The starting design is a 116-residue nanobody, modelled against a helical surface of a bacterial CopG family transcriptional regulator.

Target sequence: MAVIDLIAKELEMEPNELLQESLKIYLARRLIKVETEIFRIAKRHGVKEVSELDSRIREGIVSEKEAFEDYFALDHLEAEKERISKSLEKL

Starting nanobody: EVQLVESGGGLVQAGGSLRLFCAASGFIDSNGAAAWLRQAPGKRREWVALILRRLGTRYADSVKDRFTISRDNAKNTVSLQMNSLKPEDTAIYFCARQLDDGEILWGQGTQVTVSS

In silico complex, binder last:
């Protein structure tokens, strides 16, 4: 018997119901973590998203060395945010 | 442990061309951000070309219209085509690639020397 079946029985839930709720909670928590990190990085540069940081780098306002790593981080996190959001829509 | 290996560097006359390649020794998310940076003697490391997941490509003003970054997802390589090379392009060129967990992996660098 799979672990999810044992836990669902103990919690008086259908296994599929437990799976759906668990996925929603997991994805929602992951989304919050990603959004928090995006906010932390964006606040450091006074921007809302990667395209705005890109504009500031091109204008010479932001240090290229520090901005490069944050540029990569924001690009990664924005992609993760979109992926998680799309996954949530499927539930 | 995955490593990046740059190749294609060398000595070239001003006005010439070189193509740099960045290969991974193992599995890497082919869609992640990648970049070429360079460090000239006595100067800070600077980015020259970026290829981003969402925003496409970006170039430093000093190399715009002369350098082209591309990726080949089938071979999981990133390349930098460098045309109309100038002595001021002389530097060690580094590849950086973002892993699927967001961590940045760096290559060891390849020397490009442009003689007048």
């Amino acid at each position: 018997m799979a672990v999810i079946d044992l836990i669902a029985k103990e919690l008086e839930m259908e296994p599929n119901e437990l799976l759906q709720e668990s996925l929603k909670i997991y994805l929602a928590r992951r989304l919050i973590k990603v959004e928090t990190e995006i906010f932390r990085i964006a606040k450091r540069h006074g921007v809302k998203e990667v395209s705005e940081l890109d504009s500031r780098i091109r204008e010479g306002i932001v240090s290229e060395k520090e901005a490069f790593e944050d540029y990569f981080a924001l690009d990664h996190l924005e992609a993760e945010k979109e992926r998680i959001s799309k996954s949530l829509e499927k539930l | 442990e995955v490593q990046l290996v740059e190749s294609g560097g060398g000595l070239v006359q001003a006005g010439g061309s070189l193509r740099l390649f960045c290969a991974a020794s193992g599995f890497i998310d082919s869609n992640g951000a990648a970049a070429w940076l360079r460090q000239a003697p006595g100067k800070r490391r600077e980015w020259v070309a970026l290829i981003l997941r969402r925003l496409g490509t970006r170039y430093a003003d000093s190399v715009k219209d002369r350098f082209t970054i591309s990726r080949d997802n089938a071979k999981n390589t990133v390349s930098l085509q460098m045309n109309s090379l100038k002595p001021e392009d002389t530097a060690i060129y580094f590849c950086a690639r973002q892993l699927d967990d967001g961590e940045i992996l760096w290559g060891q660098g390849t020397q490009v020397t442009v003689s007048s």

All structures and binding effects here come from computation, not measurement. Residues are numbered sequentially along each chain, without an antibody numbering scheme.

The nanobody gathers around the target's aromatic Phe68, Tyr71 and Phe72. It covers them with Ala33 and Ala35 from CDR1, Leu50 and Leu52 from CDR2, Gln98 and Ile104 from CDR3, and Leu37 and Trp106 from the framework. Nearby, the backbone of binder Arg53 and Arg54 hydrogen-bonds to target Asp75, and binder Arg58 forms a salt bridge with target Asp54.

The first mutant, L52I, reshapes a CDR2 leucine that rests against the target's Tyr71, Phe72 and Asp75. In the model, it looks like neither a better nor a worse binder than the starting design. Isoleucine keeps Tyr71 and Asp75 but lets go of Phe72, while binder Leu55 picks up target Asp54. The changes may offset each other, and the leucine stays.

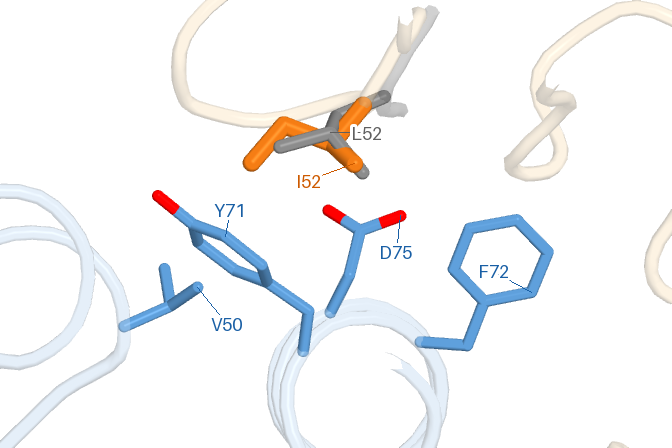
L52I beside target Val50, Tyr71, Phe72 and Asp75, with the old side chain in gray, the new one in orange and target residues in blue. Each close-up shows one of several predicted models, with close polar atoms joined by dashes; the description keeps to bonds found in a majority of the models.

A33I enlarges a CDR1 alanine that touches target Phe72. In this model, the nanobody appears no better or worse at binding. Isoleucine also reaches target Asp75, but the surrounding contacts shuffle: binder Arg53 gains a hydrogen bond to target His76, for example, while binder Gln98 loses its bond to the Phe72 backbone. The trade seems even, and the mutation is not kept.

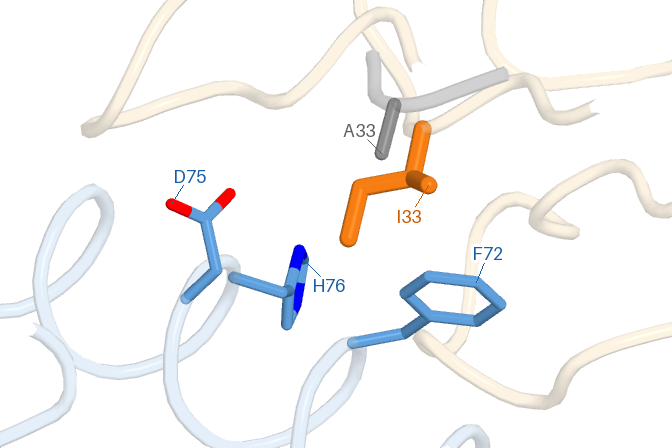
A33I with target Phe72, Asp75 and His76.

R54A trims a CDR2 arginine that lies along target Glu78 and Ala79. For predicted binding, the mutation is inconsequential. Alanine gives up both contacts but retains the backbone hydrogen bond to target Asp75, which suggests that the long, charged side chain brings little net benefit. The starting design stands.

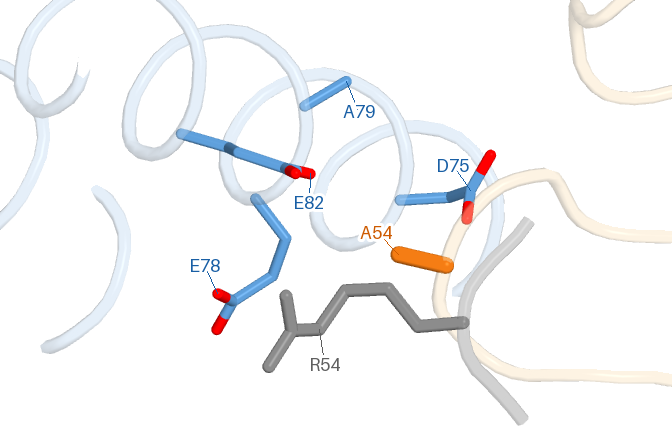
R54A with target Asp75, Glu78, Ala79 and Glu82.

L55R puts a charge in place of the CDR2 leucine that touches target Val50. Computed affinity is essentially unchanged. The arginine exchanges that contact for salt bridges to target Asp54 and Glu78. Charged groups must shed water to pair up, which may cancel the gain, and the mutation is set aside.

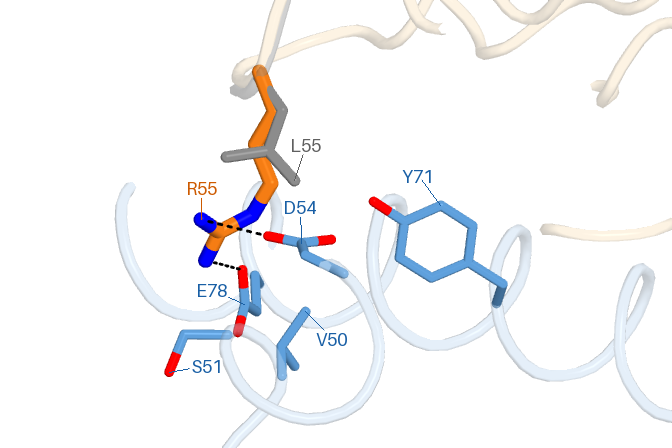
L55R with target Val50, Ser51, Asp54, Tyr71 and Glu78.

R54V replaces the arginine along target Glu78 and Ala79 with a short, branched side chain. It is expected to raise affinity, and this mutant becomes the best design so far. Valine keeps both contacts and the backbone bond, and also presses against target Asp75. Next door, binder Leu55 now meets target Leu74 and Asp75 and adds its own backbone bond to Asp75. Valine probably helps the loop settle against the helix.

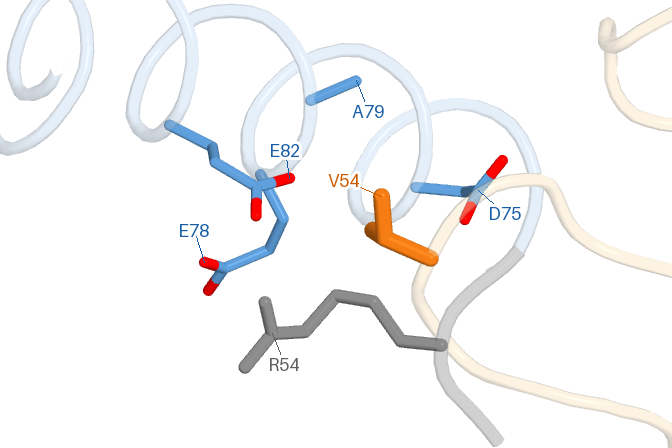
R54V with target Asp75, Glu78, Ala79 and Glu82.

With Val54 carried forward, R53P changes the adjacent arginine, which touches target Ala79, bonds through its backbone to target Asp75 and sits near the like charge of target Arg83. The mutation loosens modelled binding and is dropped. Proline only grazes Asp75. It has no backbone amide hydrogen to donate, so the missing hydrogen bond is a likely cause.

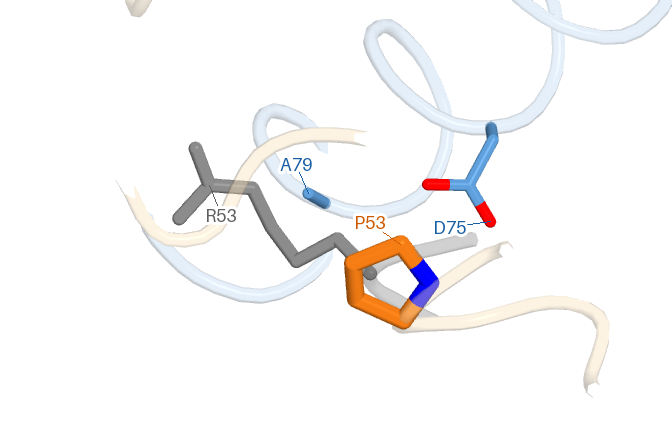
R53P with target Asp75 and Ala79.

G32N adds a side chain to a CDR1 glycine that has no lasting contact with the target. The mutant is predicted to bind about as well as the best design so far. Asparagine finds no partner either, which likely explains the indifference, and glycine remains.

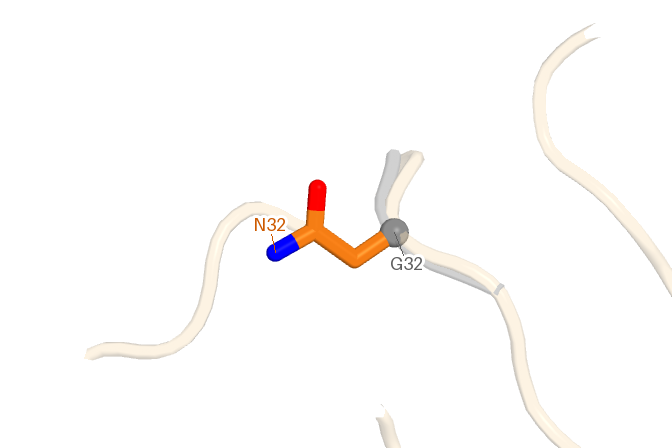
G32N, with no target residue close enough to draw.

T57I swaps a CDR2 threonine, also without a stable target contact, for a hydrophobic residue. In the model, this leaves the nanobody worse at binding, so threonine stays. The isoleucine does not engage the target, yet its neighbors lose contacts: binder Val54 with target Asp75, binder Leu55 with target Leu74, and binder Arg58 with target Tyr71. Threonine may support the shape of the loop.

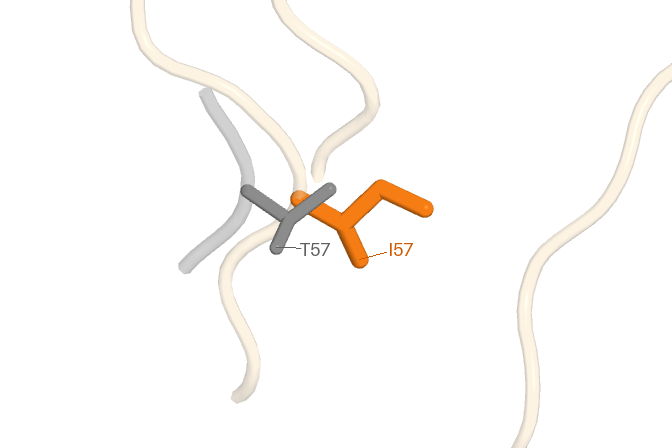
T57I, with no target residue near enough to show.

L55V shortens the leucine that now lies against target Leu74 and Asp75 and bonds to the latter through its backbone. The change is harmful to predicted binding and is discarded. The mutant cannot be placed reliably on the target, so its contacts offer no explanation. Since the longer arginine is tolerated in the starting design, reach may matter here.

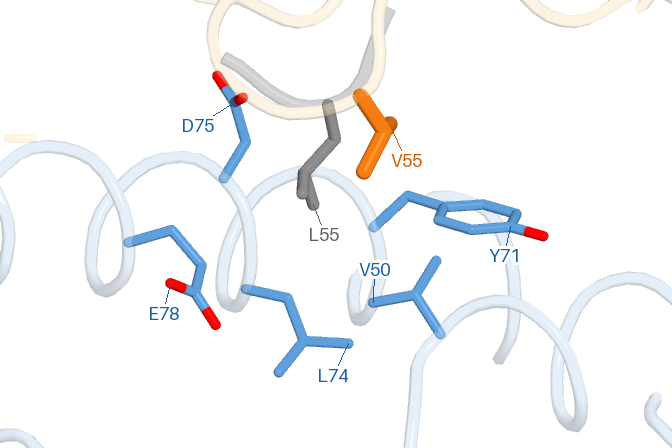
L55V laid onto the earlier design's pose, with target Val50, Tyr71, Leu74, Asp75 and Glu78.

A35L adds bulk to a CDR1 alanine tucked against target Phe68 and Phe72. Computed affinity falls, and alanine is retained. Leucine touches the same rings, but binder Arg58 loses target Tyr71 and binder Ile104 loses target Phe68. The larger side chain plausibly props the surfaces apart.

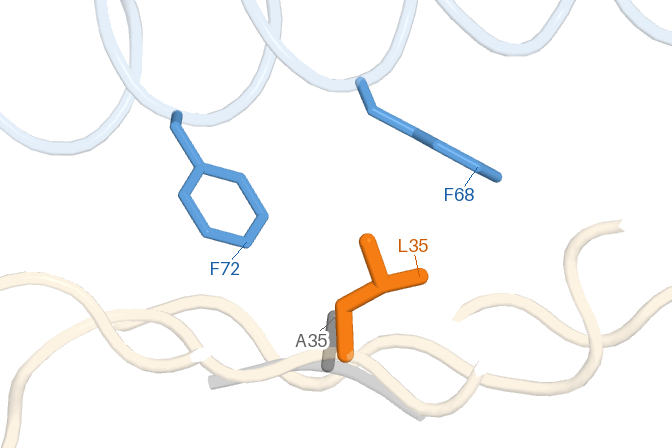
A35L with target Phe68 and Phe72.

R58S removes the CDR2 arginine that leans on target Tyr71 and forms a salt bridge with target Asp54. This is expected to lower affinity. Serine hydrogen-bonds to the target's own Arg58 instead, and some contacts shift elsewhere. That bond apparently cannot replace what the long, positive side chain provides, so the binder keeps its arginine.

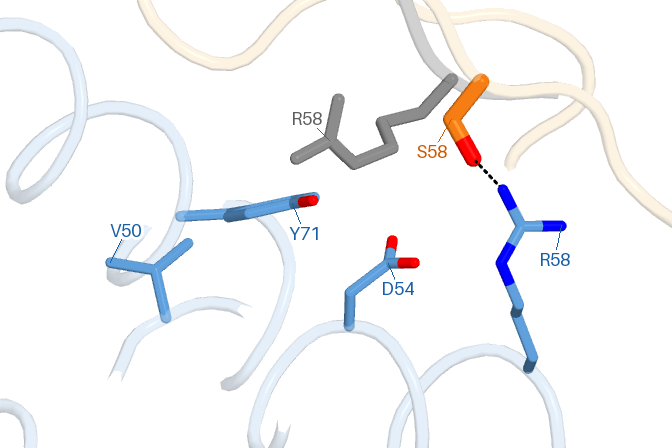
Binder mutation R58S with target Val50, Asp54, Arg58 and Tyr71.

Q98P alters a CDR3 glutamine that touches target Phe72 and hydrogen-bonds to its backbone. The mutation greatly tightens predicted binding, making R54V+Q98P the best design so far. Proline gives up the hydrogen bond and sits against target Phe72 and His76, and the pose shifts. Binder Asp29 gains a salt bridge to target Arg83, though it also nears the like charge of target Glu80. Binder Trp47 hydrogen-bonds to target Glu64, while binder Glu46 is no longer close to that negative charge. Despite some lost aromatic contacts, the rigid ring may favor a better overall seating.

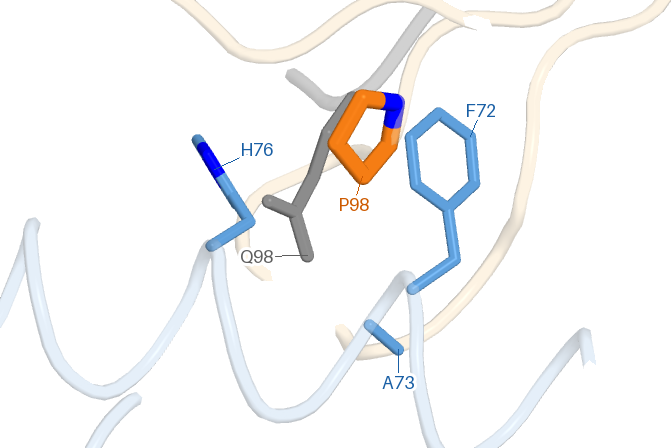
Q98P with target Phe72, Ala73 and His76, the old binder laid onto the new pose.

On this double mutant, N31K gives a positive charge to a CDR1 position with no persistent target contact. The modelled result looks like neither a stronger nor a weaker binder. Lysine forms no steady contact either, suggesting that charge alone does little without a partner. It is not carried forward.

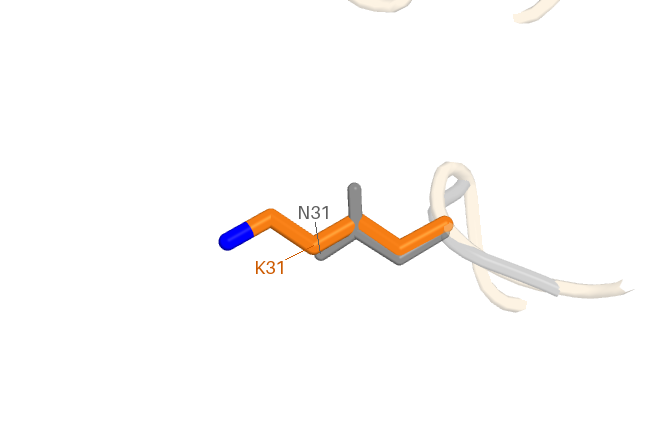
N31K, with no target residue close enough to draw.

E103G strips the side chain from a CDR3 glutamate that does not regularly touch the target. In this model, binding appears much the same. Glycine is equally uninvolved, so the position seems to contribute little, and glutamate stays.

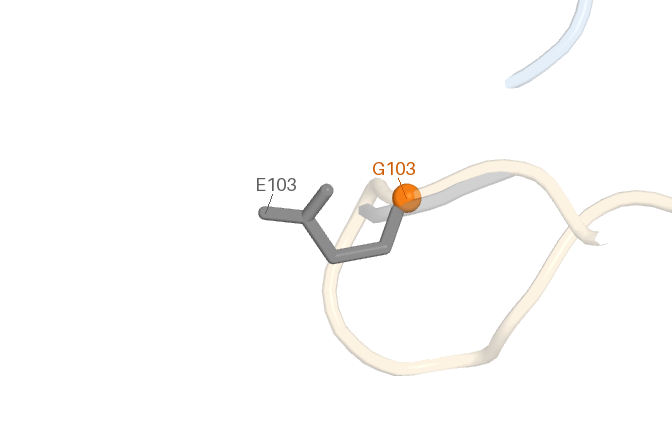
E103G, with no target residue near enough to show.

A33L places leucine at the CDR1 alanine that touches target Phe72. For predicted binding, this is very harmful, and it is rejected. Leucine extends to target Asp75 and His76, and binder Ser30 and Asn31 form hydrogen bonds to His76. Meanwhile, binder Arg53 loses its hold on His76 and its packing against target Glu80. Isoleucine is tolerated here in the starting design, so the trouble may be leucine's shape or the room available in the shifted pose.

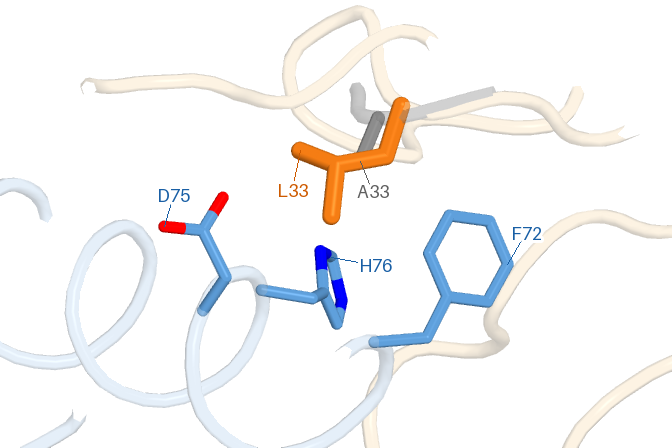
A33L with target Phe72, Asp75 and His76.

L52R introduces a charge where leucine meets target Tyr71, Phe72 and Asp75. Modelled affinity is reduced, and leucine stays. Arginine gains a salt bridge to target Asp54 and a hydrogen bond to Tyr71, but loses Phe72. Isoleucine loses that contact without penalty in the starting design, so the likelier cost is placing a charge in a largely hydrophobic spot.

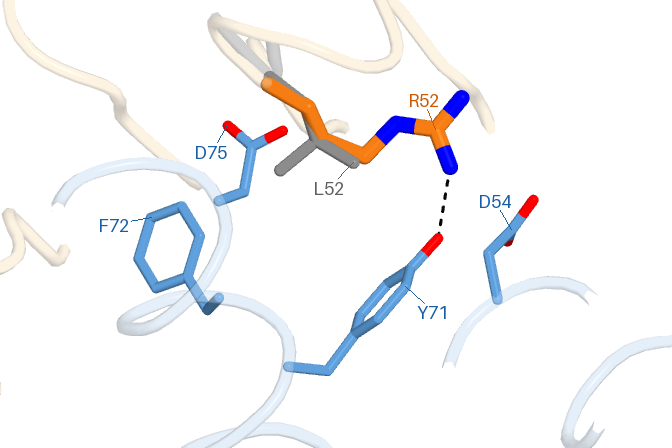
L52R with target Asp54, Tyr71, Phe72 and Asp75.

R58W replaces an arginine that, in the current pose, only brushes target Asp54 and Tyr71. It is expected to lower affinity sharply and is not kept. Tryptophan lands on target Ile57 and Phe68. Binder Leu37 loses Phe68, and binder Trp47 leaves target Glu64 while gaining target Phe72. The big ring seems to make its contacts at the framework's expense.

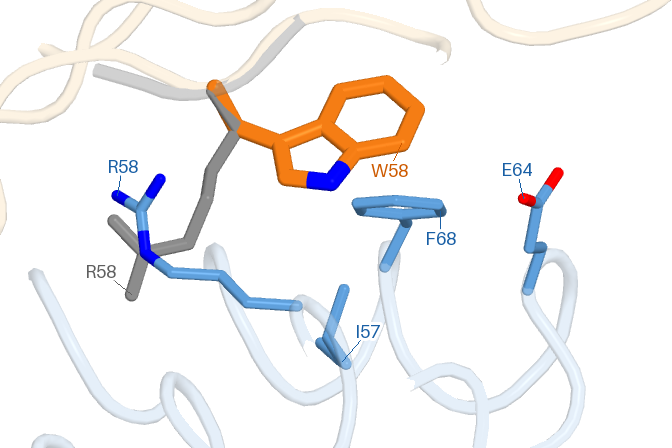
Binder mutation R58W with target Ile57, Arg58, Glu64 and Phe68, the old binder laid onto the new pose.

V54A pares back the valine that now touches target Val50, Asp75 and Ala79. Built into the best design so far, it greatly loosens computed binding, so valine stays. Alanine keeps only the backbone bond to Asp75, while binder Arg53 loses target His76 and binder Trp47 loses its bond to target Glu64. This fits the earlier results: alanine can match arginine here, but valine seems to supply a snug fit that neither offers.

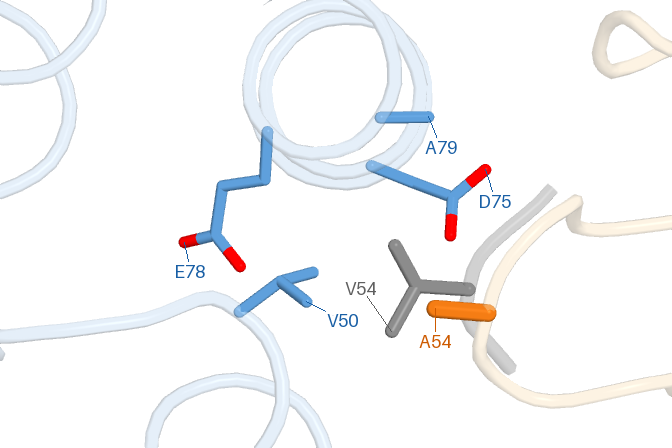
V54A with target Val50, Asp75, Glu78 and Ala79.

L52Y puts an aromatic ring in place of the leucine against target Tyr71, Phe72 and Asp75. In the prediction, it looks like a far worse binder than the best design so far and is dropped. No dependable pose emerges, so there are no new contacts to interpret. Tyrosine may simply be too bulky for a site that accepts leucine or isoleucine.

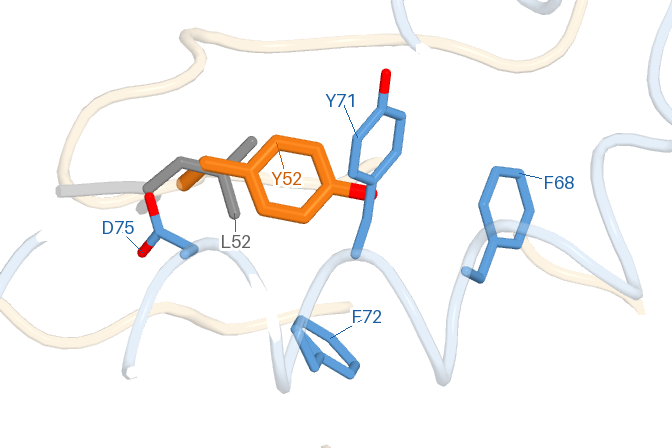
L52Y with target Phe68, Tyr71, Phe72 and Asp75.

The best design overall is R54V+Q98P. It is predicted to bind far better than the starting nanobody, with moderate confidence in the modelled interface.

Final sequence: EVQLVESGGGLVQAGGSLRLFCAASGFIDSNGAAAWLRQAPGKRREWVALILRVLGTRYADSVKDRFTISRDNAKNTVSLQMNSLKPEDTAIYFCARPLDDGEILWGQGTQVTVSS

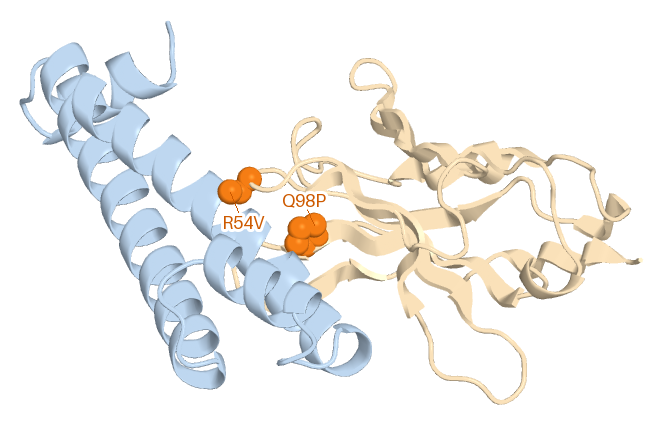
The final complex, with the target in pale blue, the binder in pale orange and the R54V and Q98P side chains as orange spheres.

The predictions favor a binder that covers the target's Phe68, Tyr71 and Phe72 with closely fitting hydrophobic side chains. On this nanobody, that means small residues at 33 and 35, a medium aliphatic residue at 52 and proline at 98, supported by Leu37, Trp47, Leu50 and Ile104.

They also favor a CDR2 whose backbone at 53 to 55 hydrogen-bonds to target Asp75. Arginine at binder position 53 reaches target His76 and Glu80, compact valine does best of the residues tried at 54, and leucine is preferred over valine at 55. Binder Thr57 and Arg58 are worth keeping, even though neither is a prominent contact in the final model.

The changes to avoid in the binder are proline at 53, alanine in place of Val54, arginine or tyrosine at 52, leucine at 33 or 35, isoleucine at 57, and serine or tryptophan at 58. Although this face of the target is acidic, none of the added positive charges improves predicted binding, and the mutations at binder positions 31, 32 and 103 make little difference. The modelled gains come from compact side chains that appear to help their neighbors sit well on the target.